The target is a DUF4188 domain-containing protein.

Target sequence: MRNSARVEGDFVVFLIGMRINRLRAVRTWVGVIRAMVPMIKELRTDPAHGLLGVENFFNGRTTLMVQYWRSTEHLLAYAHDREASHWPAWKRFYREAFRSEAVGVWHETYSVSEYETVYVNMPPFGLGRAGELVPTRELGDDSARRLKASH

Starting minibinder sequence: DDDDDDDDDDEFAEFEFMTSFVQALNQSDSNGGFSPSDVLERALQLLFWAAFFTAVNSGDESVIAKLAKVALKLAKALDEVDEEERRRRRRRR

Predicted starting complex, target first:
């Protein structure tokens, strides 16, 4: 089964992750992991924030969370609101983690106006889970055609 | 999901996992595998992966806490193995 994702309008891909630089610093990286829990629960329970989908990966000591957002405005509004509401506690926690160098964090933000995808014998995944899956032939049989059609 | 039996099973599985894993690592080392400290460090990395995926999937704080307890014990064990290796090197000089 050969499918492709369809998403109406522009969207954002937000890559965010952490690296455990010192595995023995267990209290530090557990602290970061626990801080993630309420944020992930909030985002999953309220689609009004604009999160369309999430995929999680790791390689060695580094994690990658791929987030698909409705728009840059939604992503920035969520980030700003959380920082404003919880600024002192979150800032102190992240600063202490970064000062120790036990945990690294990273992110990359991409505004997407053009895209193409192919999923062969895959469950709903990535942009195909965040958006709608359709048979690939509905969007075009080659990547150049699908890129142009996504506009 | 407020069942105390589930918590007891998780704690028992946590302890048994740690004990069995350390025993398997010792057997591997005798067959020319990884050093004890290398194996304990890989185990600690696996616990990090488990805690991370628990957080992003279920968010089960009880499971995360149990994984953290095992990770702290492994980190302590790793420190003890490294310190014992340093003592042996000093005596051999």
């Amino acid at each position: 089964m050969r499918n492709s994702a369809r998403v109406e309008g522009d969207f954002v891909v937000f890559l965010i992750g952490m690296r455990i630089n010192r595995l023995r610093a267990v209290r530090t990286w557990v602290g970061v992991i626990r801080a993630m829990v309420p944020m992930i629960k909030e985002l999953r329970t309220d689609p009004a924030h604009g999160l369309l989908g999430v995929e999680n990966f790791f390689n060695g000591r580094t994690t990658l969370m791929v987030q698909y957002w409705r728009s840059t405005e939604h992503l920035l509004a969520y980030a700003h609101d959380r920082e404003a509401s919880h600024w002192p506690a979150w800032k102190r926690f992240y600063r202490e983690a970064f000062r120790s160098e036990a945990v690294g964090v990273w992110h990359e933000t991409y505004s997407v106006s053009e895209y193409e995808t192919v999923y062969v014998n895959m469950p709903p995944f990535g942009l195909g889970r965040a958006g709608e899956l359709v048979p690939t032939r509905e969007l075009g049989d080659d990547s150049a055609r699908r890129l142009k059609a996504s506009h | 999901d407020d069942d105390d039996d589930d918590d007891d099973d998780d704690e028992f599985a946590e302890f048994e996992f740690m004990t069995s894993f350390v025993q398997a690592l010792n057997q591997s080392d005798s067959n020319g595998g990884f050093s004890p400290s290398d194996v304990l460090e890989r185990a600690l990395q696996l616990l990090f992966w488990a805690a991370f995926f628990t957080a992003v999937n279920s968010g089960d704080e009880s499971v995360i806490a149990k994984l953290a307890k095992v990770a702290l014990k492994l980190a302590k064990a790793l420190d003890e193995v490294d310190e014992e290796e340093r003592r042996r090197r000093r005596r051999r000089r």

Every structure and binding outcome described here is a computational prediction rather than a measurement.

## Trial 1: positions 56, 61, 72 and 82

Four binder mutations are evaluated together, V to A at position 56, E to A at position 61, L to H at position 72 and D to S at position 82, and the predicted effect on binding is unfavorable. Binder V56 rests against target I40 and N56, with a backbone hydrogen bond to target R44, whereas alanine only grazes them. A61 loses the salt bridge to target R34, and S82 trades the one to target R24 for a hydrogen bond. H72 keeps the leucine's partners. Looser packing and lost charge pairing may both contribute, and the starting design remains the current lead.

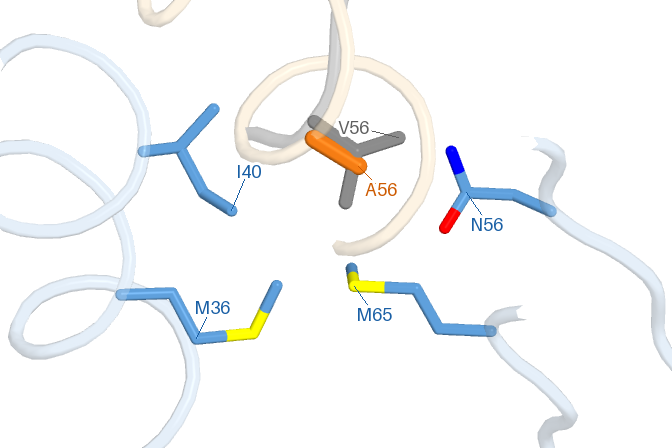
V to A at position 56 beside target M36, I40, N56 and M65, with the old side chain gray, the new one orange and target residues blue. Throughout, dashed lines are the polar contacts of just the one model drawn; some don't hold up in repeat predictions, and the text doesn't count them.

## Trial 2: position 71

The mutant with A to V at position 71 looks like a large step backward in predicted binding. Both side chains, on the binder's third helix, meet target V26 and W29. With valine, binder A75 reaches target V26, but binder A68 leaves target V30 and binder D79 loses its salt bridge to target R24. The branched side chain may shift how the helix sits.

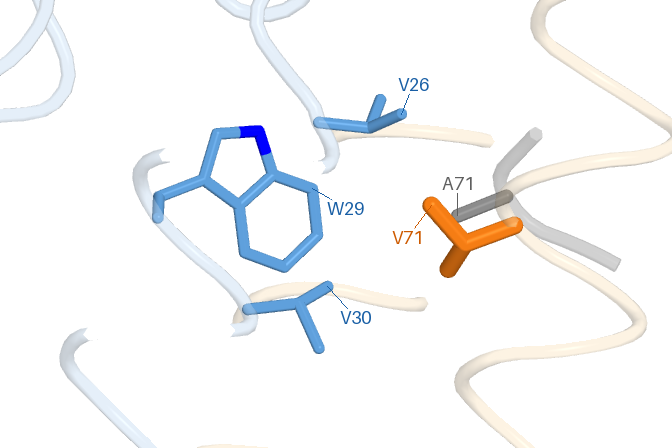
A to V at position 71, with target V26, W29 and V30.

## Trial 3: position 59

G to R at position 59 is modelled as a probable, and severe, impairment of binding. The glycine lies in a binder loop, where its backbone hydrogen-bonds to target K41. Arginine finds no lasting partner, and nearby binder E61 exchanges its salt bridge with target R34 for contact with target V37. The loop may depend on a backbone shape that glycine adopts more easily than other residues.

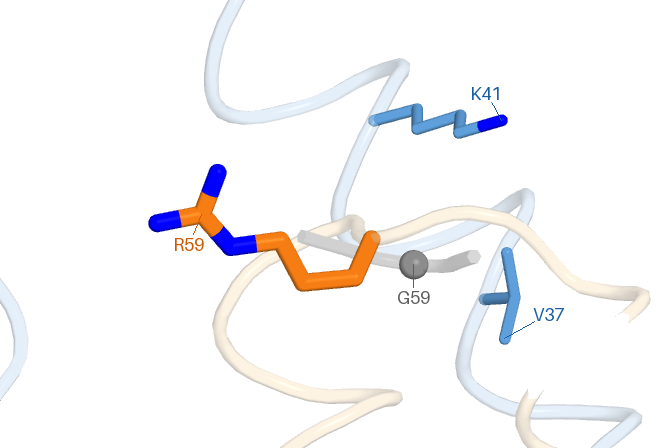
G to R at position 59, with target V37 and K41.

## Trial 4: position 56

V to F at position 56 in the binder is expected to leave affinity about where it is. This second-helix position keeps its contacts with target I40, N56 and R44, and the ring extends to target V54 and M65. Binder F52 also reaches target M65, but binder F53 leaves target F58 and the loop's hydrogen bond to target K41 disappears. Gains and losses seem to cancel, and valine stays.

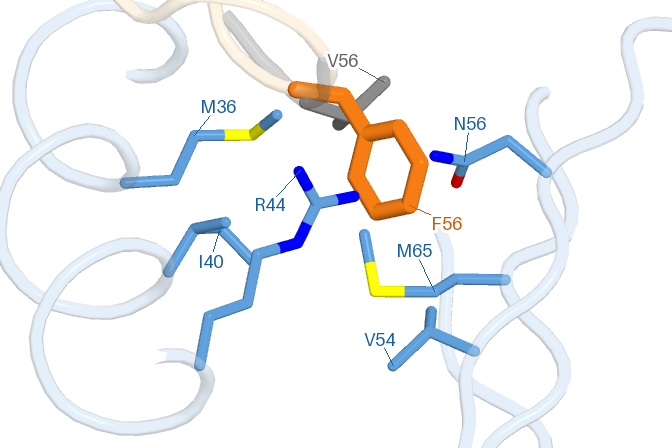
V to F at position 56, with target I40, R44, V54, N56 and M65.

## Trial 5: position 52

Predicted affinity for the variant with F to P at position 52 falls sharply. In the current lead, F52 projects from the second helix onto target M36, N56 and T63. With proline, the binder cannot be placed reliably on the target. Proline removes the aromatic ring and lacks the backbone amide hydrogen that a helix uses, so both packing and helix shape probably suffer.

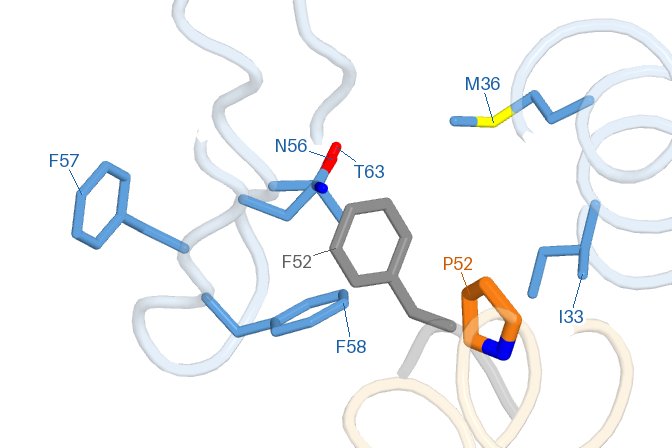
F to P at position 52, with target M36, N56 and T63.

## Trial 6: positions 48, 49, 53 and 82

F to K at position 48, W to Y at position 49, F to M at position 53 and D to Q at position 82 are assessed together, and the computed verdict is strongly unfavorable. Binder F48 ordinarily lies among target M18, I20, W29 and I33, while binder W49 and F53 cover target F58. The mutant has no dependable bound structure. Placing a charge in that nonpolar patch is a plausible cost, but it cannot be separated from the other mutations, including the removal of a charge that pairs with target R24.

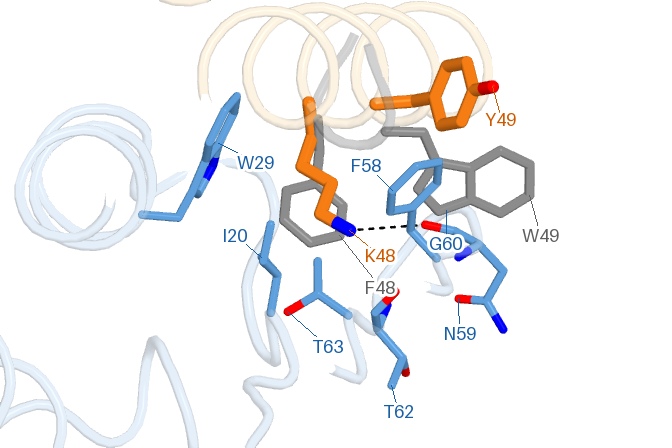
F to K at position 48 and W to Y at position 49, with target I20, W29, F58 and G60.

## Trial 7: positions 41, 52, 58 and 64

With E to D at position 41, F to L at position 52, S to K at position 58 and I to M at position 64, the mutant looks like a major setback in predicted binding. Its position on the target is uncertain, so only the old contacts offer clues. Binder E41 and S58 are peripheral, whereas F52 sits against target M36, N56 and T63, and binder I64 against target R34. Suspicion falls on the latter two positions, though neither is tested alone here.

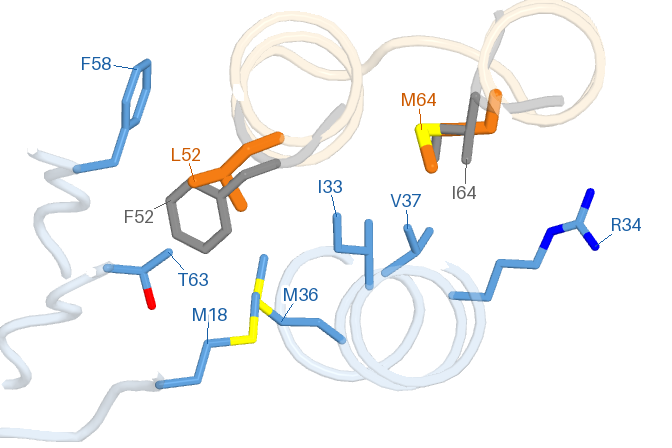
F to L at position 52 and I to M at position 64, with target I33, R34, M36 and T63.

## Trial 8: position 48

For F to T at position 48, the prediction is a probable impairment of binding. Threonine retains target I20 and W29 and picks up F58, but gives up target M18, I33, R61 and T63. Binder Q45 also loses its contact with target G60, and binder W49 its hydrogen bond there. With the neighboring binder residues unchanged, a small polar side chain apparently fills this mostly nonpolar site less well.

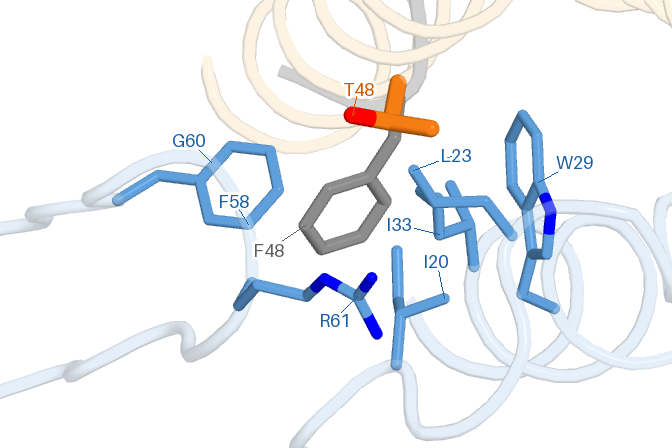
F to T at position 48, with target I20, W29, I33 and F58.

## Trial 9: positions 41, 48, 49 and 78

E to Q at position 41, F to D at position 48, W to F at position 49 and L to M at position 78 are together expected to lower affinity greatly. No trustworthy complex emerges. Aspartate would bring a charge close to target I20, W29 and I33, and phenylalanine lacks the ring NH with which binder W49 can bond to the backbone of target G60. Either could matter, but the trial does not apportion the loss.

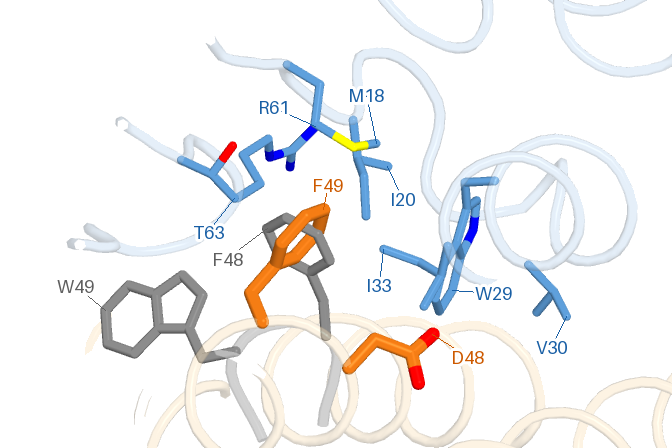
F to D at position 48 and W to F at position 49, with target M18, I20, W29 and I33.

## Trial 10: positions 41, 44, 48 and 68

Predicted affinity for the variant with E to L at position 41, L to E at position 44, F to I at position 48 and A to L at position 68 drops steeply. The binding arrangement is unresolved. In the current lead, L44 meets target L23 and binder A68 meets target V30. A charge at the first contact and extra bulk at the second could each disturb the fit, as could the branched replacement for binder F48.

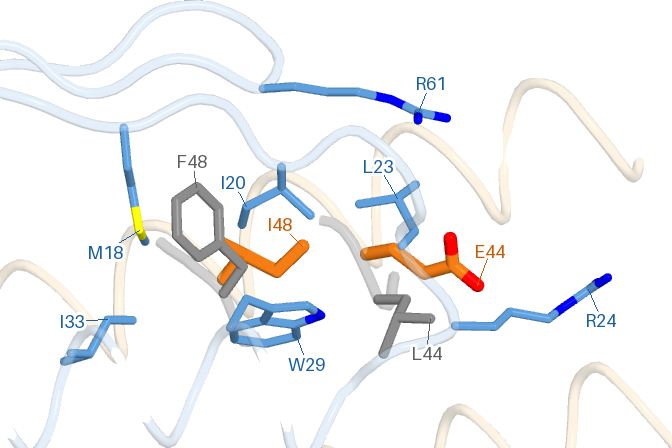
F to I at position 48 and L to E at position 44, with target I20, L23, W29 and I33.

## Trial 11: positions 44, 48, 53 and 68

L to F at position 44, F to M at position 48, F to I at position 53 and A to W at position 68 are evaluated as a set, and the predicted effect is very unfavorable. Again the binder has no credible placement. All the new side chains are hydrophobic, which suggests that shape matters as well as polarity. Tryptophan may crowd target V30, and isoleucine may cover target N56 and F58 less well than a ring.

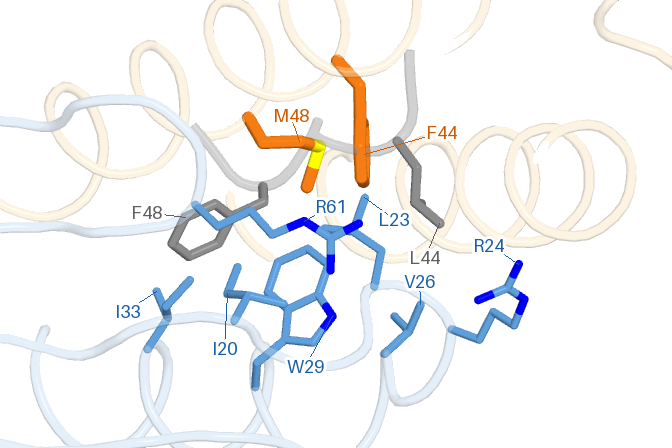
F to M at position 48 and L to F at position 44, with target I20, L23, W29 and I33.

## Trial 12: positions 48, 52, 56 and 78

The mutant carrying F to L at position 48, F to W at position 52, V to A at position 56 and L to Y at position 78 looks like a step backward in modelled binding. Binder W52 adds target F57 and F58 to the old partners, and Y78 stays against target R24. However, L48 no longer reaches target I33, A56 leaves target I40 and N56, and binder W49 and F53 part from target G60 and F58, respectively. These losses seem to outweigh anything the larger ring offers.

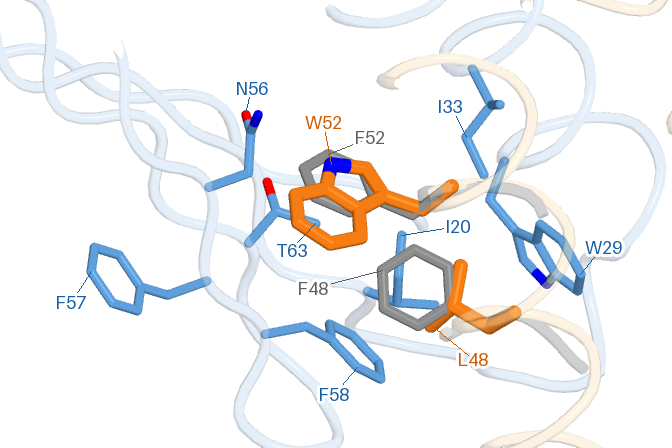
F to L at position 48 and F to W at position 52, with target I20, W29, N56, F57 and F58.

## Trial 13: position 78

L to A at position 78 is predicted to be a probable improvement in binding. Like leucine, alanine at this third-helix position touches target R24, and now binder E41, L44 and A75 touch that arginine too. Trimming the side chain may let R24 settle between the second and third helices. This variant becomes the current lead, and A78 is carried forward.

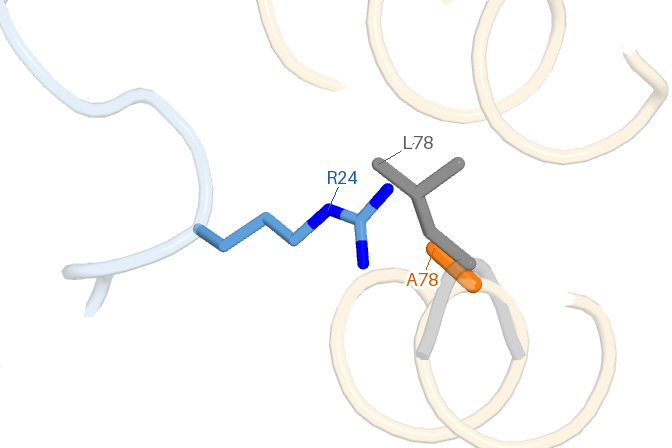
L to A at position 78, with target R24.

## Trial 14: positions 37, 48, 49 and 52

S to I at position 37, F to A at position 48, W to G at position 49 and F to W at position 52 are together expected to raise affinity. Binder W52 keeps target M36 and T63, exchanges target N56 for I33 and M65, and hydrogen-bonds to the backbone of target F57. Binder A48 meets target W29 and F58, while binder I37 and G49 make only glancing contact. The hydrogen bond from binder W49 to target G60 is gone, but binder Q45 now supplies one.

Smaller neighbors may give the tryptophan room to seat itself, since it lacks its hydrogen bond in trial 12, beside L48 and W49. No single mutation can be credited, and all four pass into the current lead.

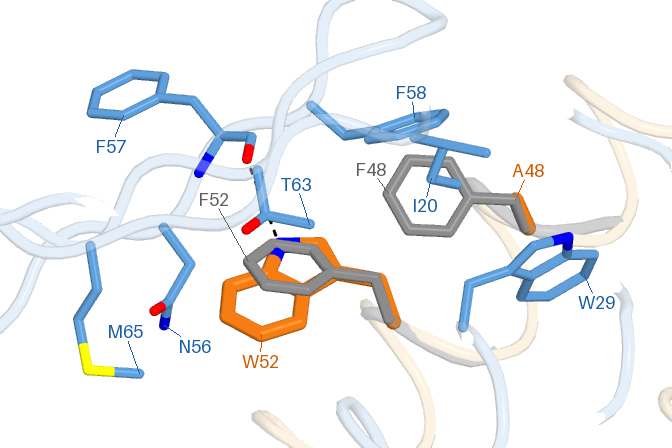
F to W at position 52 and F to A at position 48, with target W29, F57, F58, T63 and M65.

## Trial 15: positions 45, 51, 53 and 72

Predicted affinity for the variant with Q to R at position 45, A to R at position 51, F to Y at position 53 and L to V at position 72 goes far down. Its contacts cannot be read with confidence. Arginine at position 45 may forfeit the glutamine's hydrogen bond to target G60, and at position 51 it would put a long, charged side chain beside target W29 and I33. The other two mutations may share the blame.

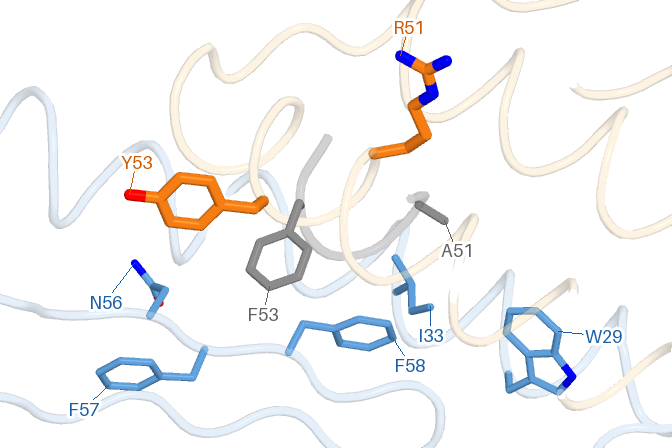
F to Y at position 53 and A to R at position 51, with target W29, I33, N56, F57 and F58.

## Trial 16: position 82

D to E at position 82 is evaluated for its effect on binding, and the computed call is neutral. Either acid forms a salt bridge from the third helix to target R24, whose flexible side chain presumably accommodates the extra length. The current lead keeps D82.

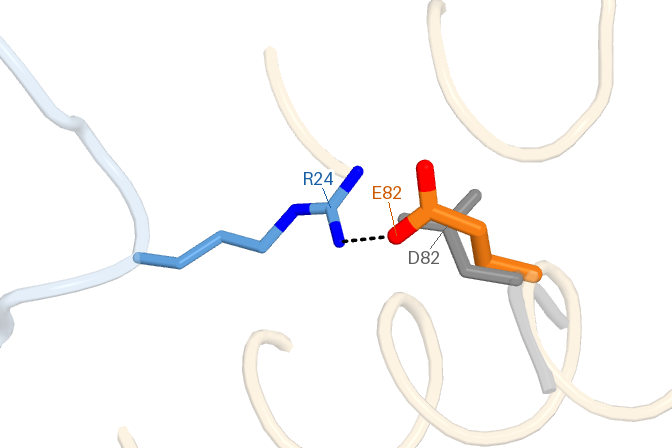
D to E at position 82, with target R24.

## Trial 17: positions 45, 53, 59 and 72

With Q to N at position 45, F to I at position 53, G to W at position 59 and L to Y at position 72, the mutant looks far weaker in predicted binding. Binder N45 preserves the contacts with target L23 and G60, and binder W59 gains target K41 and R44. Yet I53 loses the ring's hold on target N56, F57 and F58, and Y72 merely brushes target V26, where leucine engages both V26 and R27. Binder N57 also loses its backbone hydrogen bond to target R44. The new loop contacts apparently cannot compensate.

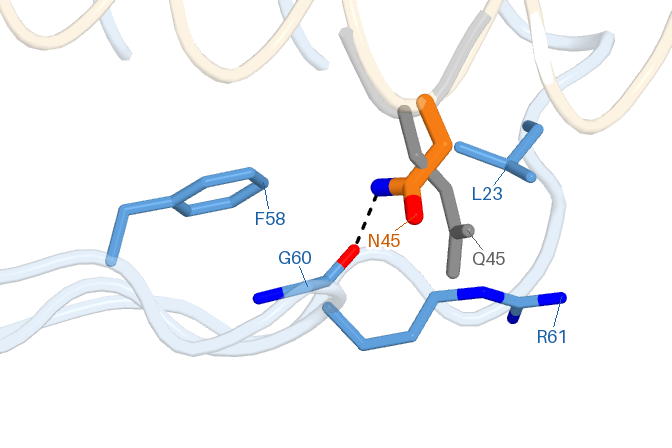
Q to N at position 45, with target L23, F58, G60 and R61.

## Trial 18: position 52

W to L at position 52 is modelled as a probable large impairment of binding. Leucine still touches target I33, M36 and T63 and adds F58, but it loses target M65 and the hydrogen bond to target F57. The bond from binder Q45 to target G60 also goes, as do contacts of binder E41 and A48. This single mutation supports an anchoring role for tryptophan in the current lead, probably through both its broad ring and its NH.

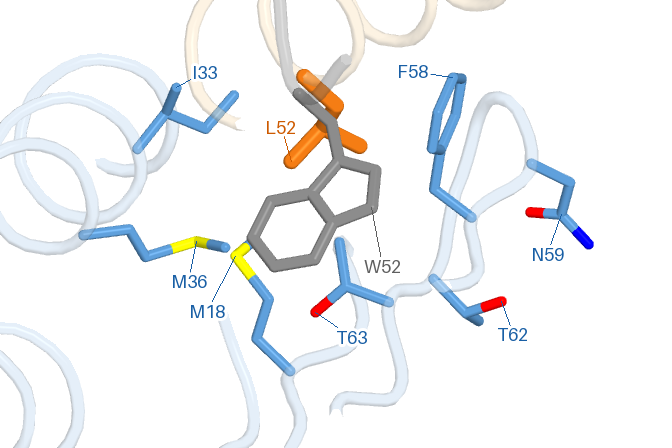
W to L at position 52, with target I33, M36, F58 and T63.

## The final design and what the target favors

The best design is that of trial 14, which is predicted to bind far better than the start. It combines S to I at position 37, F to A at position 48, W to G at position 49, F to W at position 52 and L to A at position 78.

Final sequence: DDDDDDDDDDEFAEFEFMTSFVQALNQSDSNGGFSPIDVLERALQLLAGAAWFTAVNSGDESVIAKLAKVALKLAKAADEVDEEERRRRRRRR

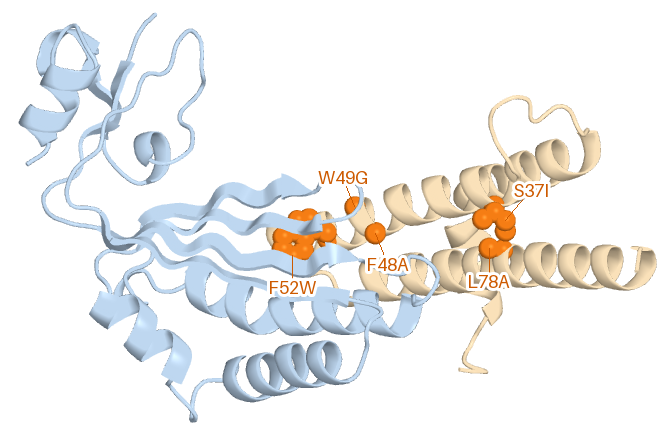
The final complex, with the target pale blue, the binder pale orange and side chains that differ from the start as orange spheres.

The predictions favor a binder whose second helix sets W52 against target I33, M36, T63 and M65, with a hydrogen bond to the backbone of target F57. That tryptophan fares best in a design with small residues at positions 48 and 49. Around it, the favored binder has F53 across target N56 to F58, an amide side chain at position 45 bonding to target G60, and valine or phenylalanine at position 56 against target I40.

On the third helix, the predictions favor compact nonpolar residues: binder A68, A71 and L72 face the target helix from V26 to V30, and A78 sits beside target R24. Acids complete the interface, with binder E41, D79 and D82 paired to target R24 and binder E61 to target R34.

The single mutations argue against proline or leucine at position 52, valine at 71, arginine in place of the loop glycine at 59, and threonine at 48 in its original surroundings. Less certainly, because the evidence comes from combined mutations, the predictions also disfavor removing the salt bridges, replacing F53, and placing charges at binder positions 44, 48 or 51, which face nonpolar parts of the target.